Researcher: The target is a peptidase C51 domain-containing protein from Rhodobacterales, or possibly one domain of it: MPYTPATAIAFAQRQSGRYGDGQCWTLVEAAITGAGGRSSIPQTPNFGPNVAYVWGDVVEVSQLRAGDVVQYQNFTWTQNTRIDTTSPDGTGFSESSRTEGRGLPHHSGLVVRVISQGMVEVIEQNIPPRSGPVQTFQIALSAPATTTETTRSGTTVTVTTISHSVSGIVRCYRPIAAVP

The starting minibinder is: MSDDDDERFPVEIKTRFPDGREVTLRMPLREFDRYVEEYERENGLPYDEANERIEAEVRQALAEEAR

Predicted starting complex, target first:
């Protein structure tokens, strides 16, 4: 019986609130095995709580597709937005940053779809600061290109720059069939 | 959620005004997200769009405070 990505994703998307014991592994394990995929238990060296789970065949971030699994280890990303304003009175700026993370030290999520190179939509649970419930997030697994946009209003020129940085380890897996 | 998680996931907004004064707002993402989630709910917006609106409101409030 083959692994069916759509079935795994539909299972995860049907969950309302917290699934099972609320652990990230529990959601992904149930989705994969319920969709005909092989359990992570026999595939993970030294299996136990809070470890670097193995979910199937290794794939590169560039090869990800719906139904694959992302296994994070101490992964963080930061988005920085800088807004520079120039007017006859002078210049100013506003700069904001936000940092999010996964796998402190280990975390698992199920890929719903690939948005663009390095950007995925992932369904997960047990995510601070949003804590607890099954939710879908957009995650930058590799930093996208910096973008800059200029706008003008009267004598004021505004330049907005968005950049990203990532750190930590991301391992990507393609589940294999539970029964060959 | 712990205080250690609060320190690892910050939101920081820094504004420099034309007169050279700088103001920095820094808070845990958990706290910032309470405002974003309220905005999502009130306006029916996706999280990312609500986040952009909240950041813009903060920048505007800091600018008005400078007056």
């Amino acid at each position: 019986m083959p692994y069916t990505p759509a079935t795994a994703i539909a299972f995860a998307q049907r969950q309302s609130g917290r699934y099972g014991d609320g652990q990230c592994w529990t959601l992904v394990e149930a989705a994969i095995t319920g969709a005909g995929g092989r359990s992570s238990i026999p595939q993970t060296p030294n299996f136990g709580p809070n470890v670097a789970y193995v979910w199937g065949d290794v794939v590169e971030v560039s090869q990800l597709r719906a139904g694959d699994v992302v296994q994070y280890q101490n992964f963080t990303w930061t988005q920085n937005t800088r807004i520079d304003t120039t007017s006859p009175d002078g210049t100013g700026f506003s700069e904001s940053s936000r940092t999010e993370g996964r796998g402190l030290p280990h975390h698992s999520g199920l890929v719903v779809r690939v948005i663009s190179q390095g950007m995925v939509e992932v369904i997960e649970q047990n995510i601070p600061p949003r804590s607890g419930p099954v939710q879908t997030f957009q995650i930058a697994l590799s930093a996208p290109a910096t973008t800059t946009e200029t706008t003008r209003s009267g004598t004021t020129v505004t330049v907005t720059t968005i950049s990203h940085s990532v750190s930590g380890i991301v391992r990507c897996y393609r589940p294999i069939a539970a029964v060959p | 959620m712990s205080d250690d998680d609060d320190e690892r996931f910050p939101v920081e907004i820094k504004t420099r005004f034309p007169d050279g004064r700088e103001v920095t707002l820094r808070m845990p993402l958990r706290e910032f997200d309470r405002y974003v989630e309220e905005y999502e709910r009130e306006n029916g917006l996706p999280y990312d769009e609500a986040n952009e609106r909240i950041e813009a409101e903060v920048r505007q409030a800091l600018a008005e405070e400078a007056r």

Modeller: All structures here are modelled, and every statement about binding is a prediction from them, not a measurement.

Researcher: What does D5→L/T15→I do to the binder?

Modeller: It gives a better predicted binder and becomes the baseline. In helix 1, L5 grazes target L104 and P128, where aspartate had no steady contact. On strand 1, I15 gives up threonine's hydrogen bond to target S94 and only brushes F93 and S94. Binder D33 and Y47 gain polar contacts with target R130, while E37 loses its salt bridge there. Neither swap can be credited alone.

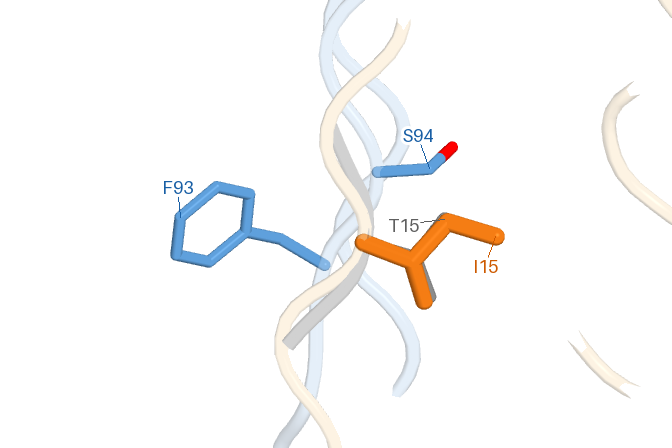
T15→I beside target F93 and S94, with the old side chain gray, the new one orange and target residues blue. Here and below, any dashes link polar atoms that lie close in one sampled model; the description keeps to bonds found in a majority of the models.

Researcher: And E37→D/E40→M/E65→A?

Modeller: Predicted binding is improved, so these swaps stay, though the contacts don't explain why. In helix 2, position 37 shifts its faint contact from target R130 to Q135, and M40 only skims Q135, which glutamate hydrogen-bonded. Position 65 has no steady contact either way.

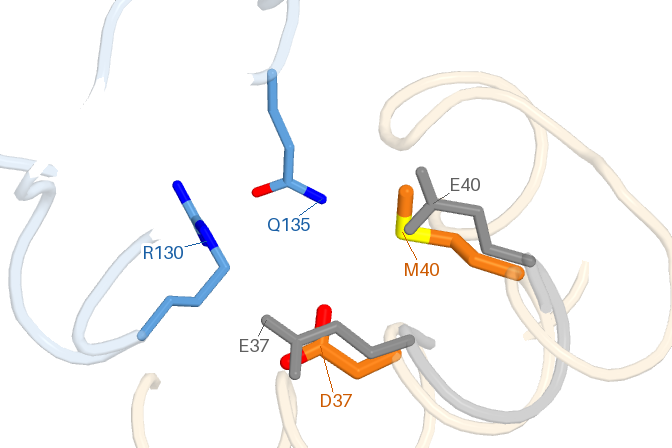
E37→D and E40→M with target R130 and Q135.

Researcher: What about I15→F/M40→S?

Modeller: Predicted binding is sharply reduced, with no reliable pose. Both old side chains touched the target only lightly. A bulky ring might disturb strand 1 beside target F93 and S94, but that is a guess.

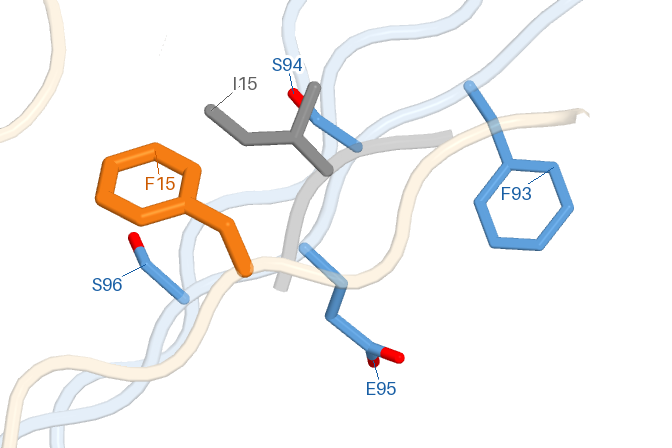
I15→F alongside target F93, S94, E95 and S96.

Researcher: How does D4→E/E12→N/N51→Q fare?

Modeller: This design is a better predicted binder and the new baseline. N12 keeps the backbone pairing with target S97 and adds a side-chain hydrogen bond, as suits a short amide beside a serine. In helix 3, the longer Q51 still hydrogen-bonds to target R98 and now rests against it too. Either could help; position 4 stays out of steady contact.

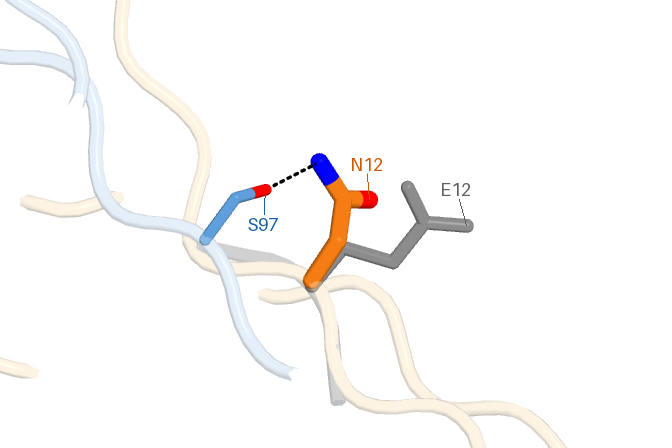
E12→N next to target S97.

Researcher: Suppose we take V11→Q/L29→H/R30→V.

Modeller: That is a much poorer predicted binder, and the complex cannot be placed with confidence. Binder V11 lay against target R98, L29 against R98, E100 and P129, and R30 against P129. Making the first two polar and shortening the third may undo that packing.

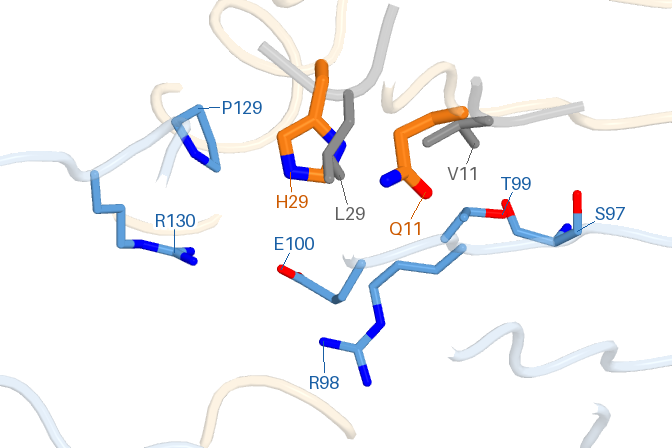
L29→H and V11→Q near target R98, E100 and P129.

Researcher: What happens with N12→E/K14→N?

Modeller: Predicted binding is reduced. The backbone pairing with target S97 and E95 survives, but E12 lacks the side-chain bond to S97, and N14 loses lysine's packing on target F93. A new contact between binder P18 and target G92 apparently doesn't compensate.

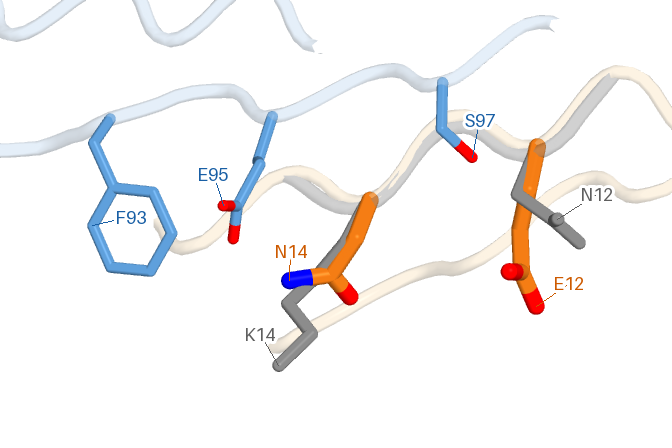
N12→E and K14→N with target F93, E95 and S97.

Researcher: And N12→E/K14→E/Y47→R?

Modeller: Here predicted binding is greatly reduced. Y47, in helix 3, hydrogen-bonded to target R130 and lay against R130 and F137. Arginine keeps the F137 contact and bonds to Q135, but puts positive charge near R130. E14 likewise sits near target E95, and the side-chain bond to S97 goes. Repulsion between like charges plausibly contributes.

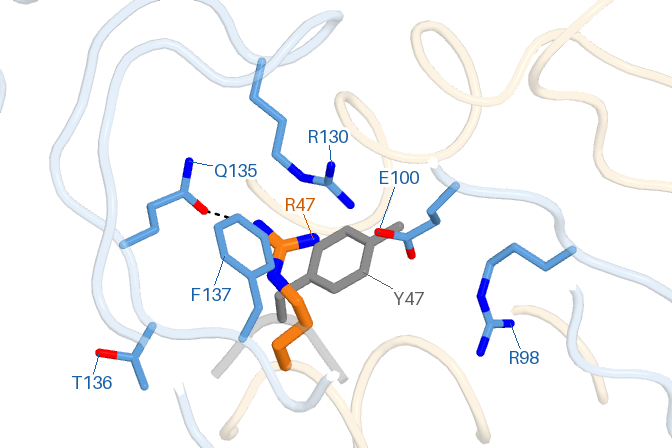
Y47→R among target R130, Q135 and F137.

Researcher: How about P10→Y/V11→Q/D48→Q?

Modeller: It is a poorer predicted binder, despite new hydrogen bonds from Y10 to target T99 and from Q11 to target S96 and R98. Q48 loses aspartate's bond to the backbone of target Q138, and binder N12 loses its side-chain bond to S97. Those losses may outweigh the gains.

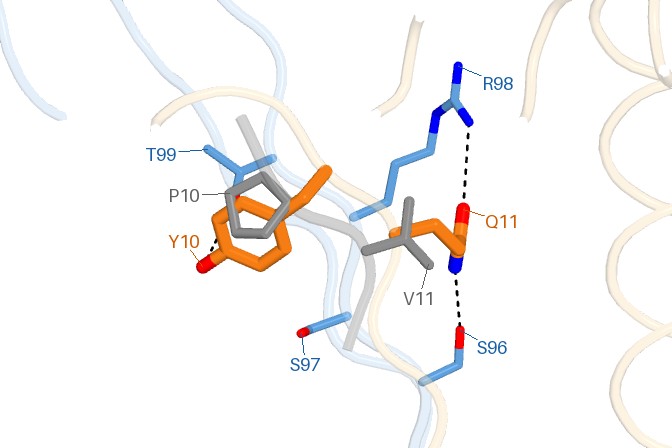
P10→Y and V11→Q along target S96, S97, R98 and T99.

Researcher: What does L5→F/N12→D/L29→I give?

Modeller: A far poorer predicted binder, without a trustworthy pose. L5 grazed target L104, N12 bonded to S97, and L29 nestled against R98, E100 and P129. Aspartate has no amide to donate a hydrogen bond, and isoleucine branches closer to the backbone than leucine, but the cause remains unresolved.

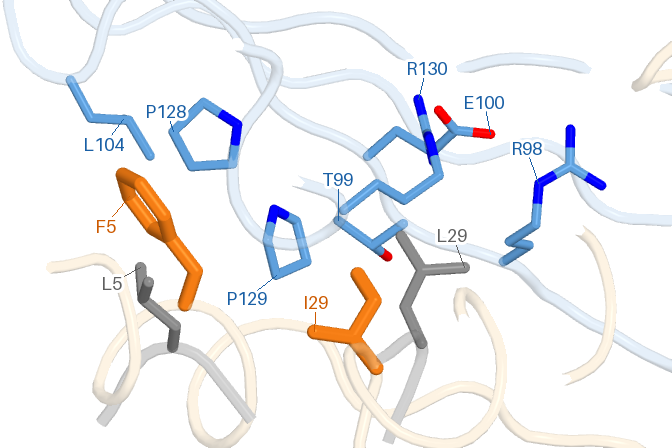
L29→I and L5→F, laid onto the earlier design's pose, near target R98, E100, L104 and P129.

Researcher: And I15→T/Y47→D?

Modeller: Predicted binding is heavily reduced, again with no dependable pose. Threonine was present at 15 in the starting design, which casts more suspicion on D47. Its charge complements target R130, but it is probably too short to replace the ring's packing on R130 and F137.

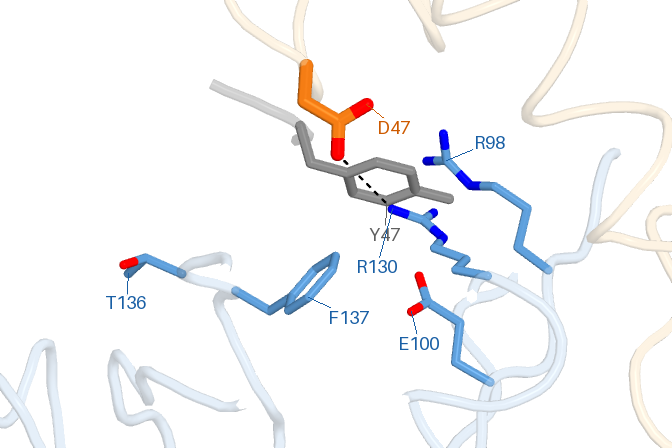
Y47→D near target R130 and F137.

Researcher: What comes of P10→I/E55→Y/R59→I?

Modeller: The design is a much poorer predicted binder. I10 preserves the backbone bond to target T99, but helix 3 loses polar contacts. Y55 leans on target S96 and R98 without glutamate's hydrogen bond to S96. I59 has no steady contact, whereas arginine reached target I83 and bonded to S94 and S96. These serines seem to favor long polar partners.

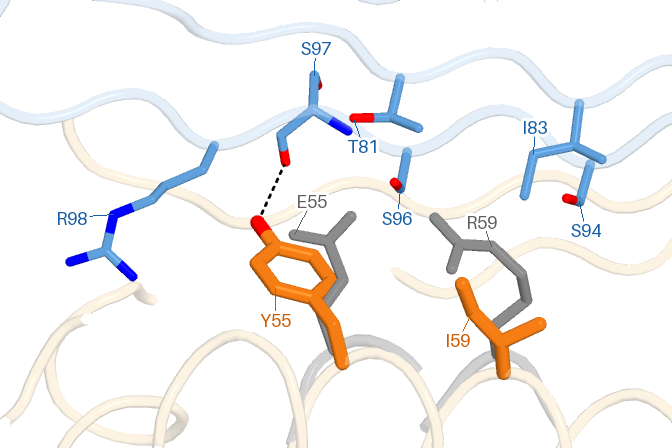
E55→Y and R59→I with target I83, S94, S96 and R98.

Researcher: What about K14→N/E52→D?

Modeller: Predicted binding is improved, and the baseline takes both swaps. D52, in helix 3, forms a salt bridge with target R98, where glutamate made no steady contact. N14 again gives up packing on target F93 but keeps the backbone pairing with E95. Binder F32 also settles against R98 as L29 leaves it. The salt bridge is a plausible cause, though it isn't isolated.

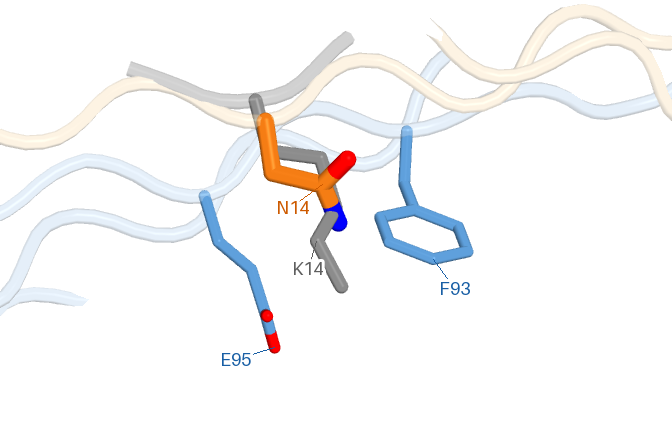
K14→N beside target F93 and E95.

Researcher: How does N12→E/V23→A/Y47→R compare?

Modeller: Predicted binding is strongly reduced. E12 drops the side-chain bond to target S97, R47 brings like charge near target R130, and binder Q51 loses its hydrogen bond to R98. Position 23, on strand 2, has no steady target contact before or after.

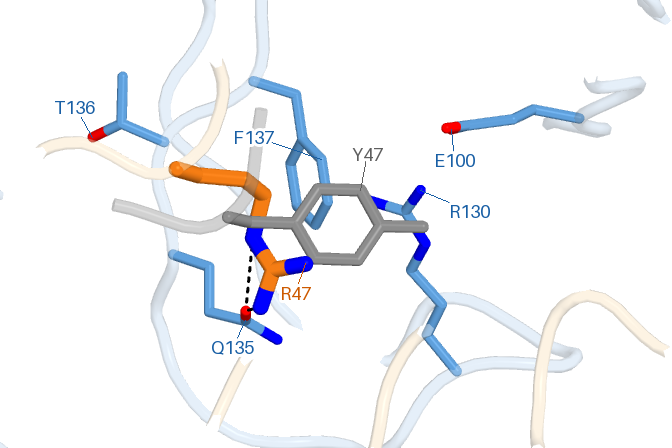
Y47→R with target R130, Q135 and F137.

Researcher: And D3→E/N12→E/Y47→R?

Modeller: It is a poorer predicted binder than the baseline, by a smaller margin. Position 3 makes no steady contact. The side-chain bond to target S97 goes again, and binder Q51 leaves R98. R47 meets target Q135 and F137 without the close approach to R130, so losing tyrosine's contacts may matter even without repulsion.

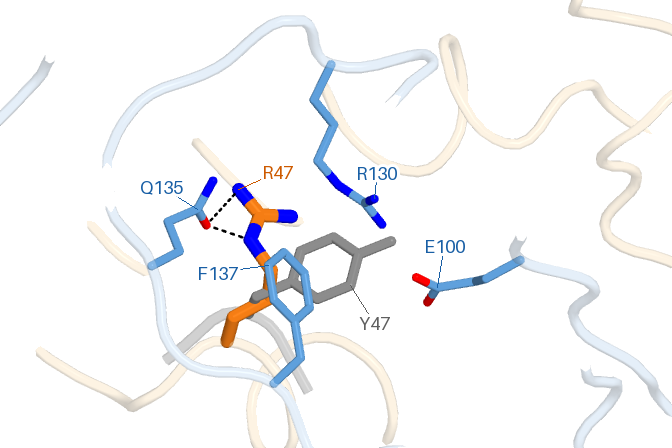
Y47→R near target E100, R130, Q135 and F137.

Researcher: What is the effect of D37→H/D48→N/E55→F?

Modeller: Predicted binding is much reduced. H37 gains a hydrogen bond to target Q135, and N48 retains the contacts with Q138. F55, however, offers only packing in place of glutamate's hydrogen bond to target S96 and salt bridge with R98. Binder V11 and F32 also leave R98. Removing acidic groups around that arginine is a likely cost.

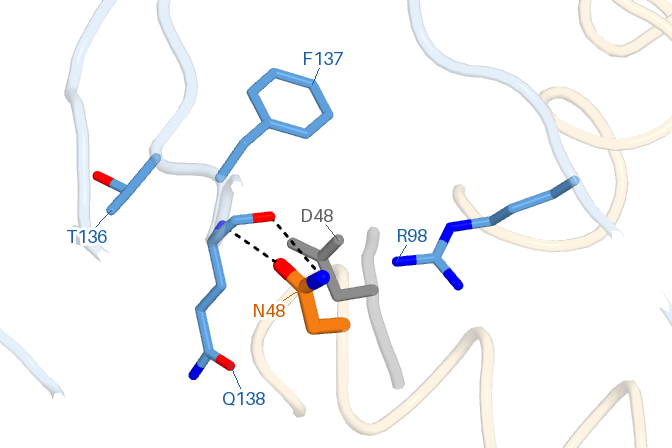
D48→N with target R98, F137 and Q138.

Researcher: And N12→Y/R30→H/Y47→F?

Modeller: This is a far poorer predicted binder. Y12 lacks the side-chain bond to target S97, and H30 no longer reaches P129. F47 still lies against target R130 and F137, but has no hydroxyl to bond with R130. Binder P10 also loses its backbone bond to T99, so the damage may be shared.

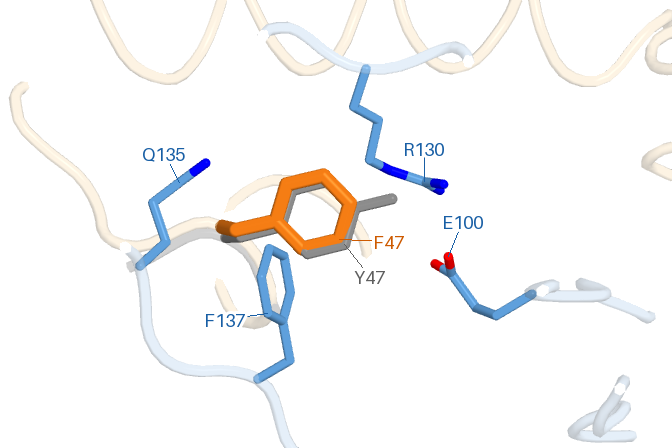
Y47→F beside target R130 and F137.

Researcher: Which design is best overall?

Modeller: The baseline carrying D4→E/D5→L/E12→N/K14→N/T15→I/E37→D/E40→M/N51→Q/E52→D/E65→A. It is a far better predicted binder than the start, with a confidently modelled interface.

Its sequence is: MSDELDERFPVNINIRFPDGREVTLRMPLREFDRYVDEYMRENGLPYDEAQDRIEAEVRQALAEAAR

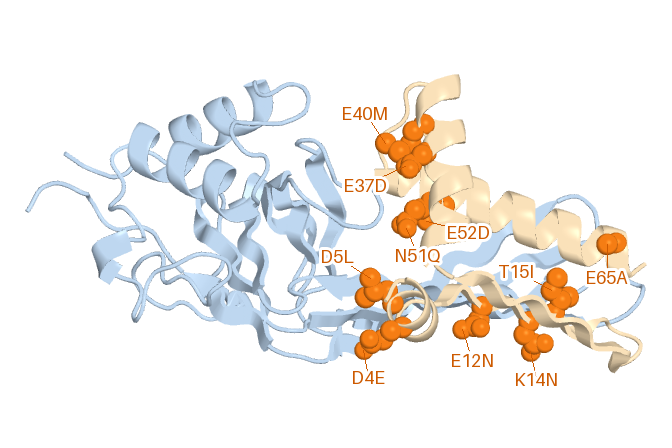
The whole final complex, with the target pale blue, the binder pale orange and side chains that differ from the start as orange spheres.

Researcher: So what does this target want from a binder?

Modeller: The predictions favor a strand that pairs through binder positions 10, 12, 14 and 16 with target T99, S97, E95 and F93. A short amide at 12 adds a bond to S97, and F9 packs around target T99 and L104.

Around target R98, they favor acidic D52 and E55, polar Q51, and hydrophobic V11 and F32. Target R130 suits an acid at binder 33 and tyrosine at 47, whose ring also covers F137. Binder R59 supplies the reach and hydrogen bonds for target S94 and S96, while D48 holds Q138, L29 meets E100 and R30 meets P129.

They disfavor like charges beside target R130 or E95, aromatic rings replacing the acid at binder 55, and shorter side chains at 30 or 59. Because the swaps come in groups, each of these preferences remains an inference.